Reading an antibody interface on a viral Rep domain

The surface this antibody covers combines several strands, their neighbouring loops and a helical stretch, with charged, polar and hydrophobic side chains close together. It belongs to Para-Rep C1, the CRESS-DNA virus Rep endonuclease domain from Faba bean necrotic yellows C1 alphasatellite.

The target sequence is: MACSNWVFTRNFQGALPLLSFDERVQYAVWQHERGTHDHIQGVIQLKKKARFSTVKEIIGGNPHVEKMKGTIEEASAYVQKEETRVAGPWSYGDL

The starting antibody Fv is: VH: EVQLVQSGAEVKKPGESLKISCKGSGYTSDFNEIGWVRQMPGKGLEWMGMIKEYFNKAYYSEKFKVQVTISADKSISTAYLQWSSLKASDTAMYYCARYTFPSSNPLYYWGQGTLVTVSS VL: DIVMTQTPLSLSVTPGQPASISCRSSQSLVDSSGNTMLHWYLQKPGQSPQLLIYEVSNRASGVPDRFSGSGSGTDFTLKISRVEAEDVGVYYCMQTLRYPHTFGQGTKVEIK

Backbone model:
Amino acid sequence: MACSNWVFTRNFQGALPLLSFDERVQYAVWQHERGTHDHIQGVIQLKKKARFSTVKEIIGGNPHVEKMKGTIEEASAYVQKEETRVAGPWSYGDL
Amino acid sequence: EVQLVQSGAEVKKPGESLKISCKGSGYTSDFNEIGWVRQMPGKGLEWMGMIKEYFNKAYYSEKFKVQVTISADKSISTAYLQWSSLKASDTAMYYCARYTFPSSNPLYYWGQGTLVTVSS
Amino acid sequence: DIVMTQTPLSLSVTPGQPASISCRSSQSLVDSSGNTMLHWYLQKPGQSPQLLIYEVSNRASGVPDRFSGSGSGTDFTLKISRVEAEDVGVYYCMQTLRYPHTFGQGTKVEIK
């Protein structure tokens, strides 16, 4: 099912992945967090609805993605919690 | 009103596994963060770790990172604290507590505690 | 880790008199938005901890106005203007700026 607002987690080892986006993305915000493993935690809003596979392609690195629950404002705040931040936050675009 | 109800007291032997739970109710947001706090007999409070329930992503104090597993089932608003092999030194009171969201981030709502006793 | 140091560790107070508890952090607790992530809890005998003060000076719901918090950066104080019997217990400061979140050692308050 197609959706425009998504949350994502992208695990990584070694060097921090650098994410970049293009005109398909309206807004994204993400940061480096470290739970059991290092990961990128973020939200992404597309200009047009897309399916799961397209969203994964846009983010890269075989992320776990889910359709967003709640508002984009709530989700954005949740992924930007400073107490869980190792580095960032980084953003693209505007709401 | 937000409430956290923890599973009942446990009496275990060293080497046994254990999973205790913290069930929440009264939440107004999907974005819940639950912390786990240990209090050894006669001692102070120790932060063990926390979980962002929405993402099932746990964050640990280094002391506890390999000792316990923190997890959640967001479909039933329940967080878990789990040992694969208990030690006598795990005897303590364990509290779960909910962080506030989104503005400030103290542990505001506390469960009643689960007493875990580990003895031969 | 951010170390939280409370003084005194024990306090015996005559009813109706003021009490003051100090908490010092090993690093500034101010976040990038200017918020100070320092909180105070009370654990009464036989009970779960309860939030008293959040972000230095804000009283949690239902907390009497005889409790006040102050401080900045790395030095913080909890004051009880007139100690009552129901105020006995152990008081903890806690920081939530950075992993791991950490508590002070606790200050036991008793009535003499």

All structures and binding effects here are predictions from evaluating modelled interfaces, not measurements. Numbering is sequential along each chain, and antibody residues are labelled heavy or light. Each mutant is built on and compared with the reference, the best design so far. Initially that is the starting antibody, which has no reliably modelled position on the target.

Heavy F31->Y + light S32->H + light R98->N leaves the prediction just as poor. The mutations add a hydroxyl to CDR-H1, put a ring in CDR-L1 and remove a charge from CDR-L3, but the placement stays uncertain.

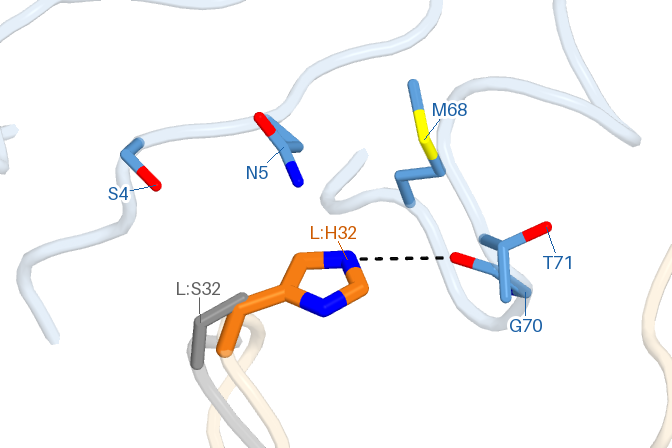
Light S32->H near target N5, M68 and T71, with the old side chain in gray (overlaid on the new pose), the new one in orange and target residues in blue. Here and below, any dashes link polar atoms that lie close in one sampled model; the text follows the consensus of the predictions, so the two can differ.

Heavy F55->L + heavy N105->H is an equally poor predicted binder. CDR-H2 loses an aromatic ring and CDR-H3 gains one, with no dependable contacts to interpret.

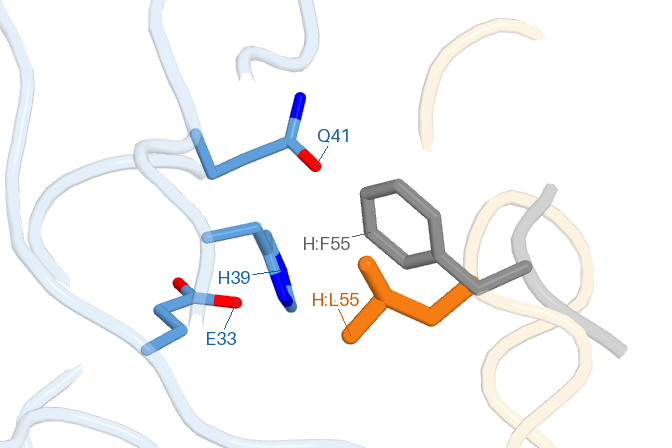
Heavy F55->L near target E33, H39 and Q41, with the old antibody overlaid on the new pose.

Heavy N32->L + heavy F101->N + heavy N105->H brings no predicted gain. Redistributing polar and hydrophobic groups across CDR-H1 and CDR-H3 leaves the pose unresolved.

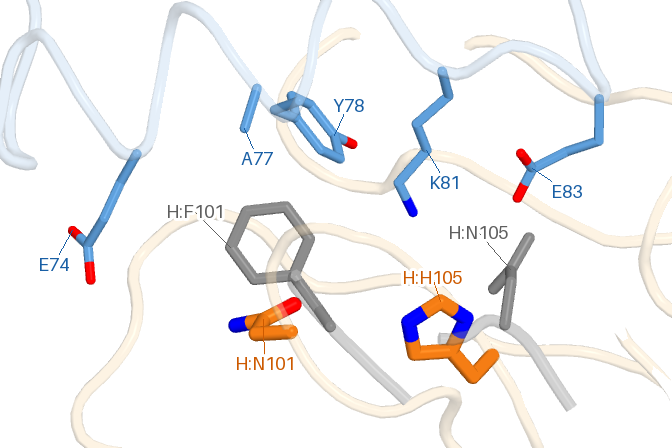
Heavy F101->N + heavy N105->H with target A77, Y78, K81 and E83.

Heavy Y54->D + light R98->K comes out level with the start in the prediction. An acid replaces a CDR-H2 ring and CDR-L3 keeps its positive charge, again without a trustworthy pose.

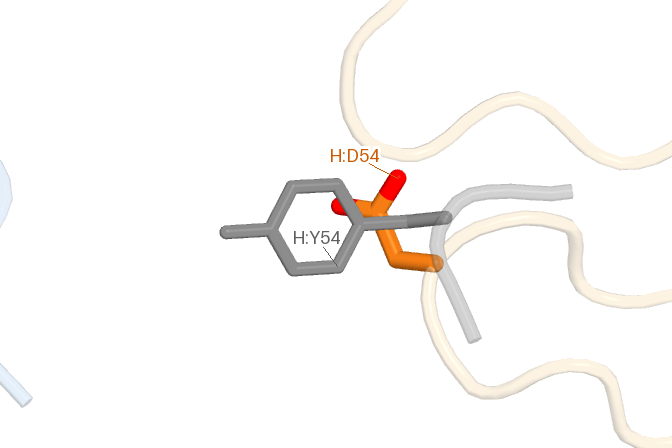
Heavy Y54->D, with the old antibody overlaid on the new pose and no target residue near enough to draw.

Heavy K57->T + heavy F101->W is a far better predicted binder and becomes the reference. The antibody now has a defined pose. In CDR-H2, heavy T57 rests against target H39 and hydrogen bonds to target Q41, while in CDR-H3, heavy W101 lies against target A77, Y78 and K81. A short polar side chain plausibly suits the strand surface better than a long lysine, and a broad ring suits the helix, though this comparison cannot divide the credit.

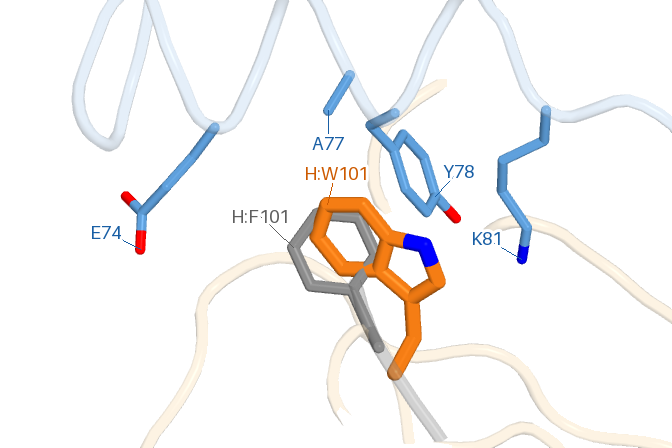
Heavy F101->W with target E74, A77, Y78 and K81.

Heavy A58->Y + light L97->V is predicted to be harmless but no improvement, so it is not kept. Heavy position 58 hydrogen bonds to target T36 backbone to backbone, which either residue can do. Light position 97 only grazes the target around E83, before and after. Neither side chain seems to bear much load.

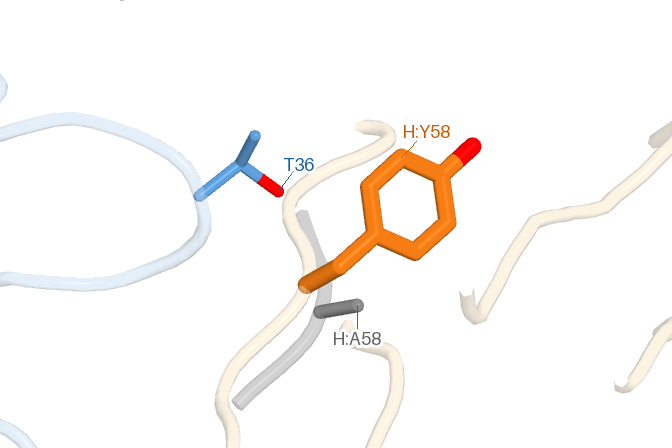
Heavy A58->Y beside target T36.

Heavy K52->L is a large predicted loss. In the reference, this CDR-H2 lysine forms a salt bridge with target E33, hydrogen bonds to target Q41 and T84, and lies against target Y78. Leucine offers hydrocarbon but no charge or hydrogen bond donor in its side chain, which probably explains why the pose becomes uncertain.

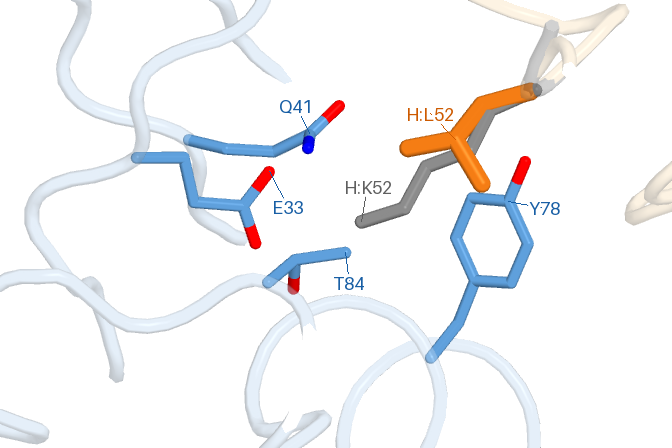
Heavy K52->L among target E33, Q41, Y78 and T84.

With heavy K52->M + heavy F55->L + light Y99->R, predicted affinity is far lower. No reliable pose remains. Methionine has roughly lysine's reach without its charge, leucine replaces a ring that covered target V7, Q41, Y78 and V79, and arginine replaces one lying against target E83 and T84. Losing the lysine might be enough, but the effects are not separated.

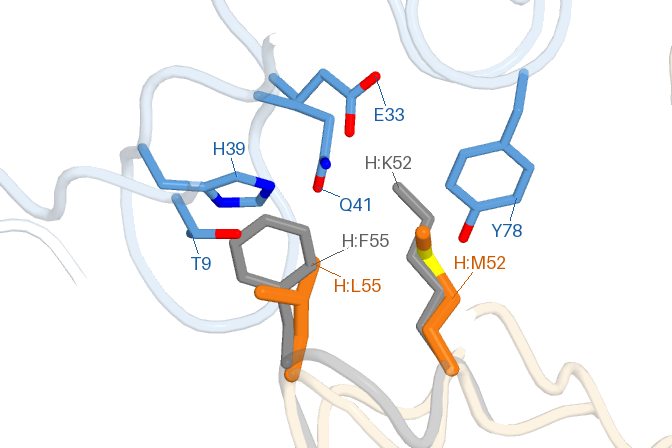
Heavy F55->L + heavy K52->M near target E33, Q41 and Y78, with the old antibody overlaid on the new pose.

Heavy K52->R leaves predicted affinity about the same, and the reference keeps its lysine. Arginine preserves the salt bridge to target E33 and the hydrogen bond to target T84. It trades the bond to target Q41 for one to the backbone of target Y78, and sits near the positive target K81. Set beside leucine, this suggests that a long, positive hydrogen bond donor is what matters here.

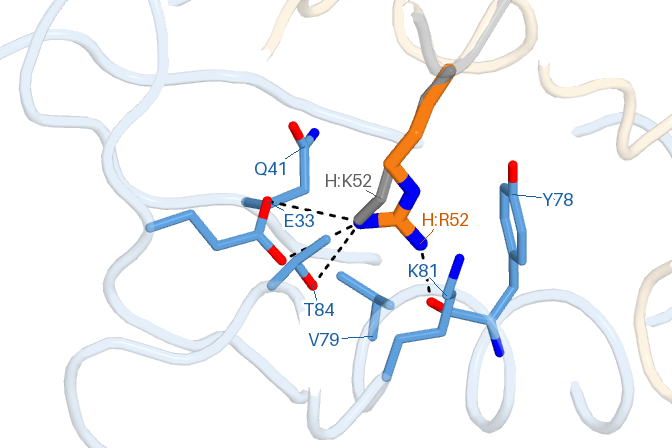
Heavy K52->R with target E33, Y78, K81 and T84.

Heavy E33->Q is predicted to be harmful. This CDR-H1 glutamate makes a salt bridge with target K81 and a hydrogen bond to target Y78. Glutamine still touches both residues but makes neither bond. Since the two side chains are nearly the same shape, charge is the likely difference.

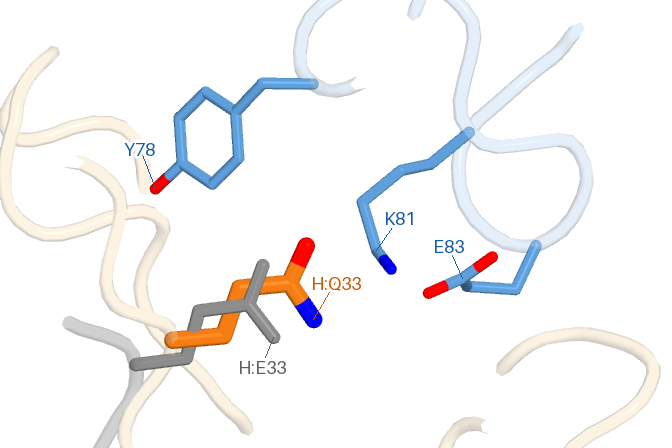
Heavy E33->Q with target Y78, K81 and E83.

Heavy W101->F comes out behind in the prediction. In this setting the smaller ring fails to hold the contacts with target A77, Y78 and K81. The mutant differs from the start only by heavy T57 and still has a defined pose, which suggests that the threonine alone can settle the antibody on the target.

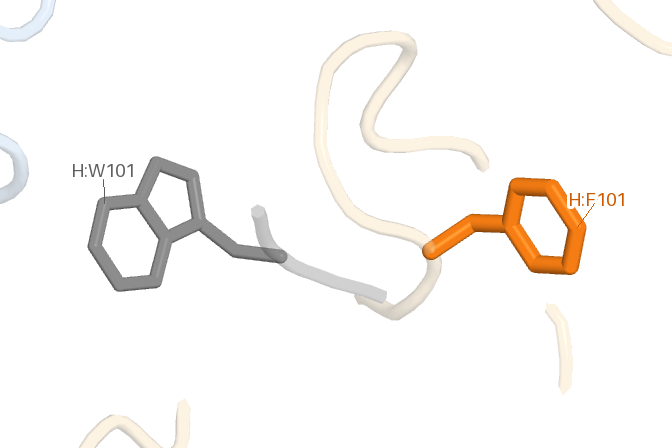
Heavy W101->F, with the old antibody overlaid on the new pose and no target residue near enough to draw.

Heavy F55->S + heavy T57->S + light S32->H is a far poorer predicted binder. Its placement is no longer dependable. The serines strip away the ring over target V7, Y78 and V79 and a methyl group from the residue beside target H39. Histidine replaces a CDR-L1 serine that hydrogen bonded to target E82. Lost hydrophobic cover is a reasonable suspect, but any of these could contribute.

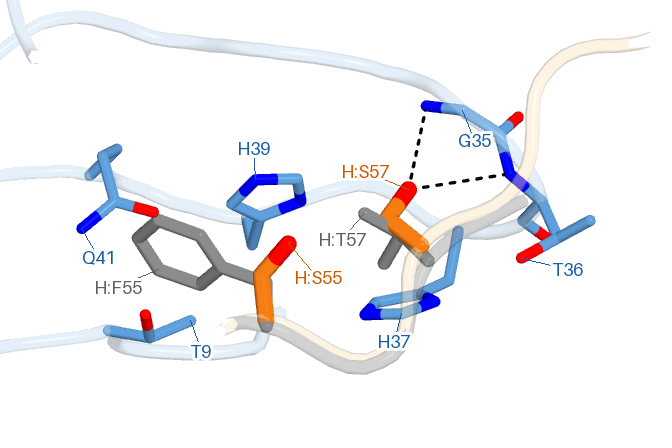
Heavy F55->S + heavy T57->S near target T9, H39 and Q41, with the old antibody overlaid on the new pose.

Heavy Y99->Q is a predicted gain and is carried into the reference. The CDR-H3 tyrosine had no consistent target contact, and glutamine only brushes target E83, so direct contacts explain little. Elsewhere, heavy Y59 gains a hydrogen bond to target Q41 and light Y99 gains a backbone bond to target E83, while heavy N105 loses its bond to that glutamate. Removing the bulky ring may let the surrounding loops settle differently.

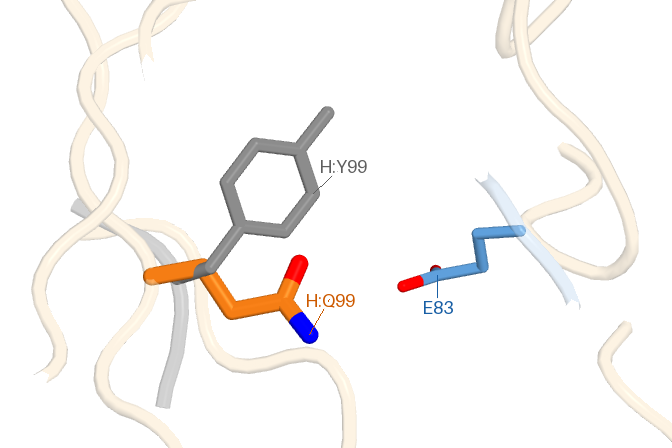
Heavy Y99->Q beside target E83.

For heavy Y59->S, predicted affinity is much lower. This CDR-H2 tyrosine spreads across target E33, R34, G35, H39 and T84, and hydrogen bonds to target E33, H39 and Q41. Serine scarcely reaches target R34 and G35, and the bonds from heavy A58 and K65 to the backbone of that target loop also disappear. A hydroxyl apparently does little without the ring that positions it and fills the space.

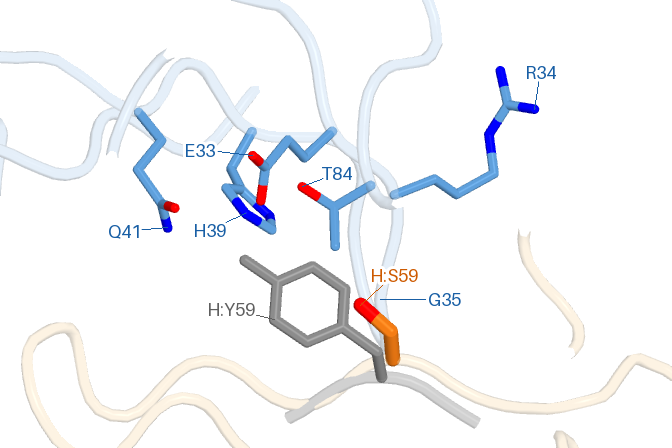
Heavy Y59->S among target E33, R34, G35, H39 and Q41.

Heavy K52->R + heavy W101->E + light T96->S falls far behind in the prediction. Arginine, tolerated earlier by itself, bridges to target E33 and E83, and light position 96 stays at the fringe of target E83. Glutamate at heavy 101 gives up the ring's contacts with target A77, Y78 and K81 and forms no lasting salt bridge in return. That is the likeliest cause, although it is not isolated.

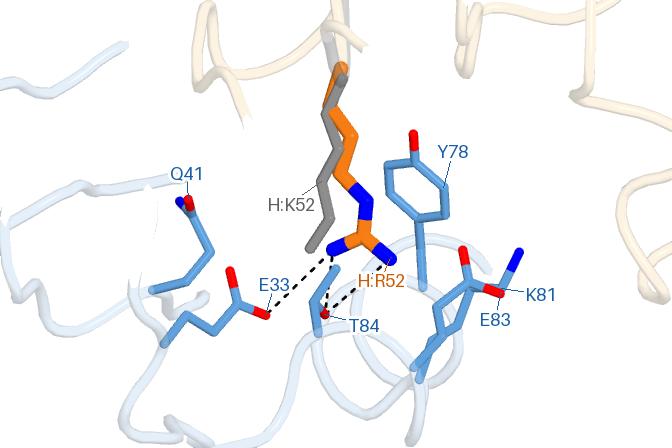
Heavy K52->R with target E33, Y78, K81, E83 and T84.

Heavy D30->A + heavy T100->D + light Y99->V is about neutral in the prediction and is not kept. Alanine drops a contact with target K69, and heavy position 100 has no stable contact either way. Light V99 keeps the backbone bond to target E83 and still touches target T84. Heavy E33 loses its hold on target Y78 and heavy K52 its bond to target Q41, but new bonds from heavy N32 to target Y78 and light R98 to target E82 may compensate.

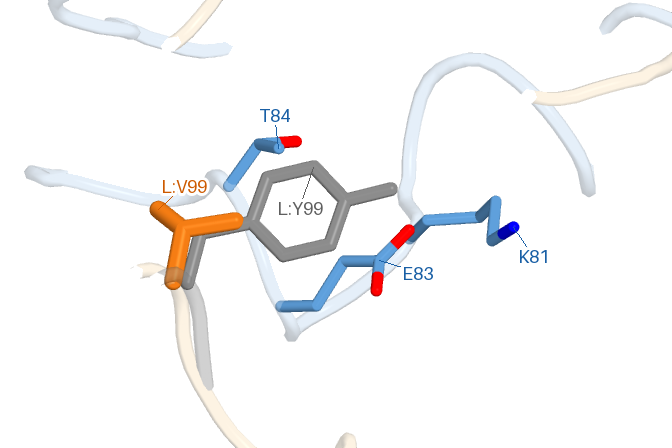
Light Y99->V with target K81, E83 and T84.

Heavy K52->V + heavy Y54->M + heavy Y59->H produces a large predicted loss. Valine loses the salt bridge to target E33. Methionine stays against target V7 but gives up target Y78 and a hydrogen bond to the backbone of target K69. Histidine retains only target G35 from the tyrosine's broad footprint. Much of the CDR-H2 network goes at once, and new contacts from CDR-H1 evidently do not replace it.

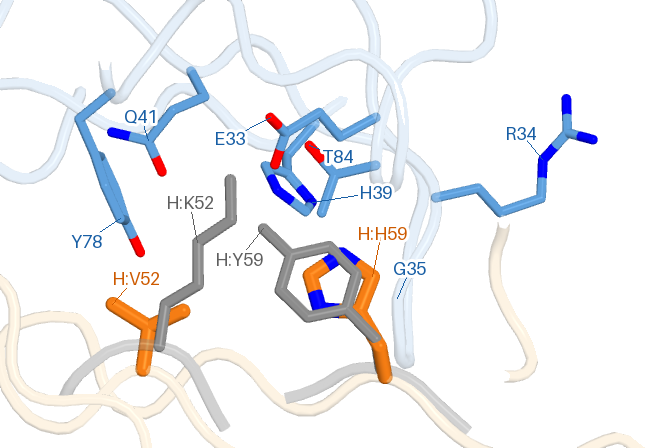
Heavy Y59->H + heavy K52->V with target E33, G35, Q41, Y78 and T84.

Heavy Q99->R + heavy W101->F + light Y99->V comes out ahead in the prediction and becomes the reference. Where glutamine only brushed target E83, heavy R99 forms a salt bridge, despite the nearby positive charge of target K81. Heavy F101 now holds the same contacts with target A77, Y78 and K81 as tryptophan did, and light V99 keeps the backbone bond to target E83. The salt bridge is an appealing explanation, but no mutant tests it alone. Phenylalanine missed these contacts earlier, so its fit seems to depend on its neighbours.

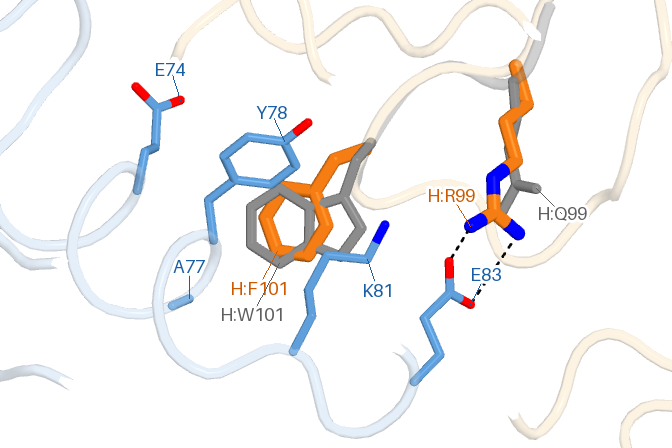
Heavy W101->F + heavy Q99->R with target A77, Y78, K81 and E83.

Heavy D30->A + heavy F101->E + light M37->Q is a poorer predicted binder. Alanine still touches target K69 this time, and light position 37 has no persistent contact before or after. Glutamate at heavy 101 again loses target A77, Y78 and K81, while light V99 slips off target T84. The missing ring is the probable cause, though the other mutations may share in it.

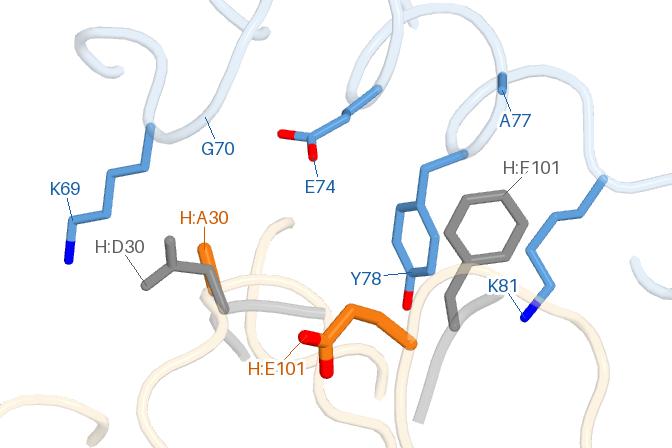
Heavy F101->E + heavy D30->A with target K69, A77, Y78 and K81.

The best design of the series is the start plus heavy K57->T + heavy Y99->R + light Y99->V, with heavy 101 back at its original phenylalanine. It is a far better predicted binder than the start, with a confidently modelled interface.

Its sequence is: VH: EVQLVQSGAEVKKPGESLKISCKGSGYTSDFNEIGWVRQMPGKGLEWMGMIKEYFNTAYYSEKFKVQVTISADKSISTAYLQWSSLKASDTAMYYCARRTFPSSNPLYYWGQGTLVTVSS VL: DIVMTQTPLSLSVTPGQPASISCRSSQSLVDSSGNTMLHWYLQKPGQSPQLLIYEVSNRASGVPDRFSGSGSGTDFTLKISRVEAEDVGVYYCMQTLRVPHTFGQGTKVEIK

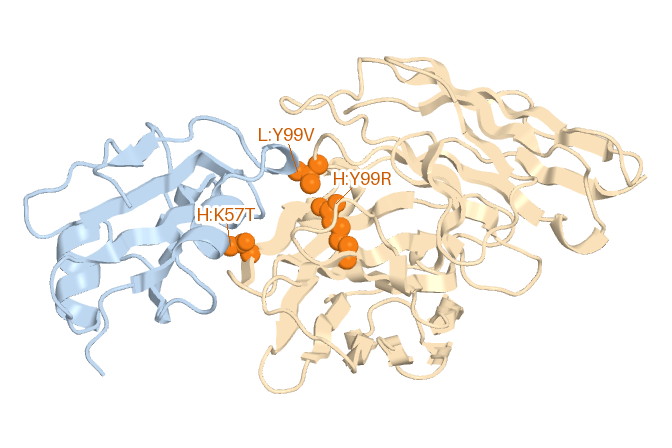
The whole final complex, with the target in pale blue, the antibody in pale orange and side chains that differ from the start as orange spheres.

On the target's strands, the predictions favor a CDR-H2 with a long positive side chain at heavy 52 for target E33, a small polar threonine at heavy 57 by target H39 and Q41, and a full tyrosine at heavy 59. Rings at heavy 54 and 55 cover target V7 and Y78, though neither is varied alone. Along the helical side, they favor an acid at heavy 33 for target K81, an aromatic ring at heavy 101 and, less certainly, arginine at heavy 99 for target E83. Light 99 bonds through its backbone and accepts tyrosine or valine. The changes to avoid are neutralizing heavy 52 or heavy 33, shrinking heavy 59, and probably replacing the ring at heavy 101 with an acid.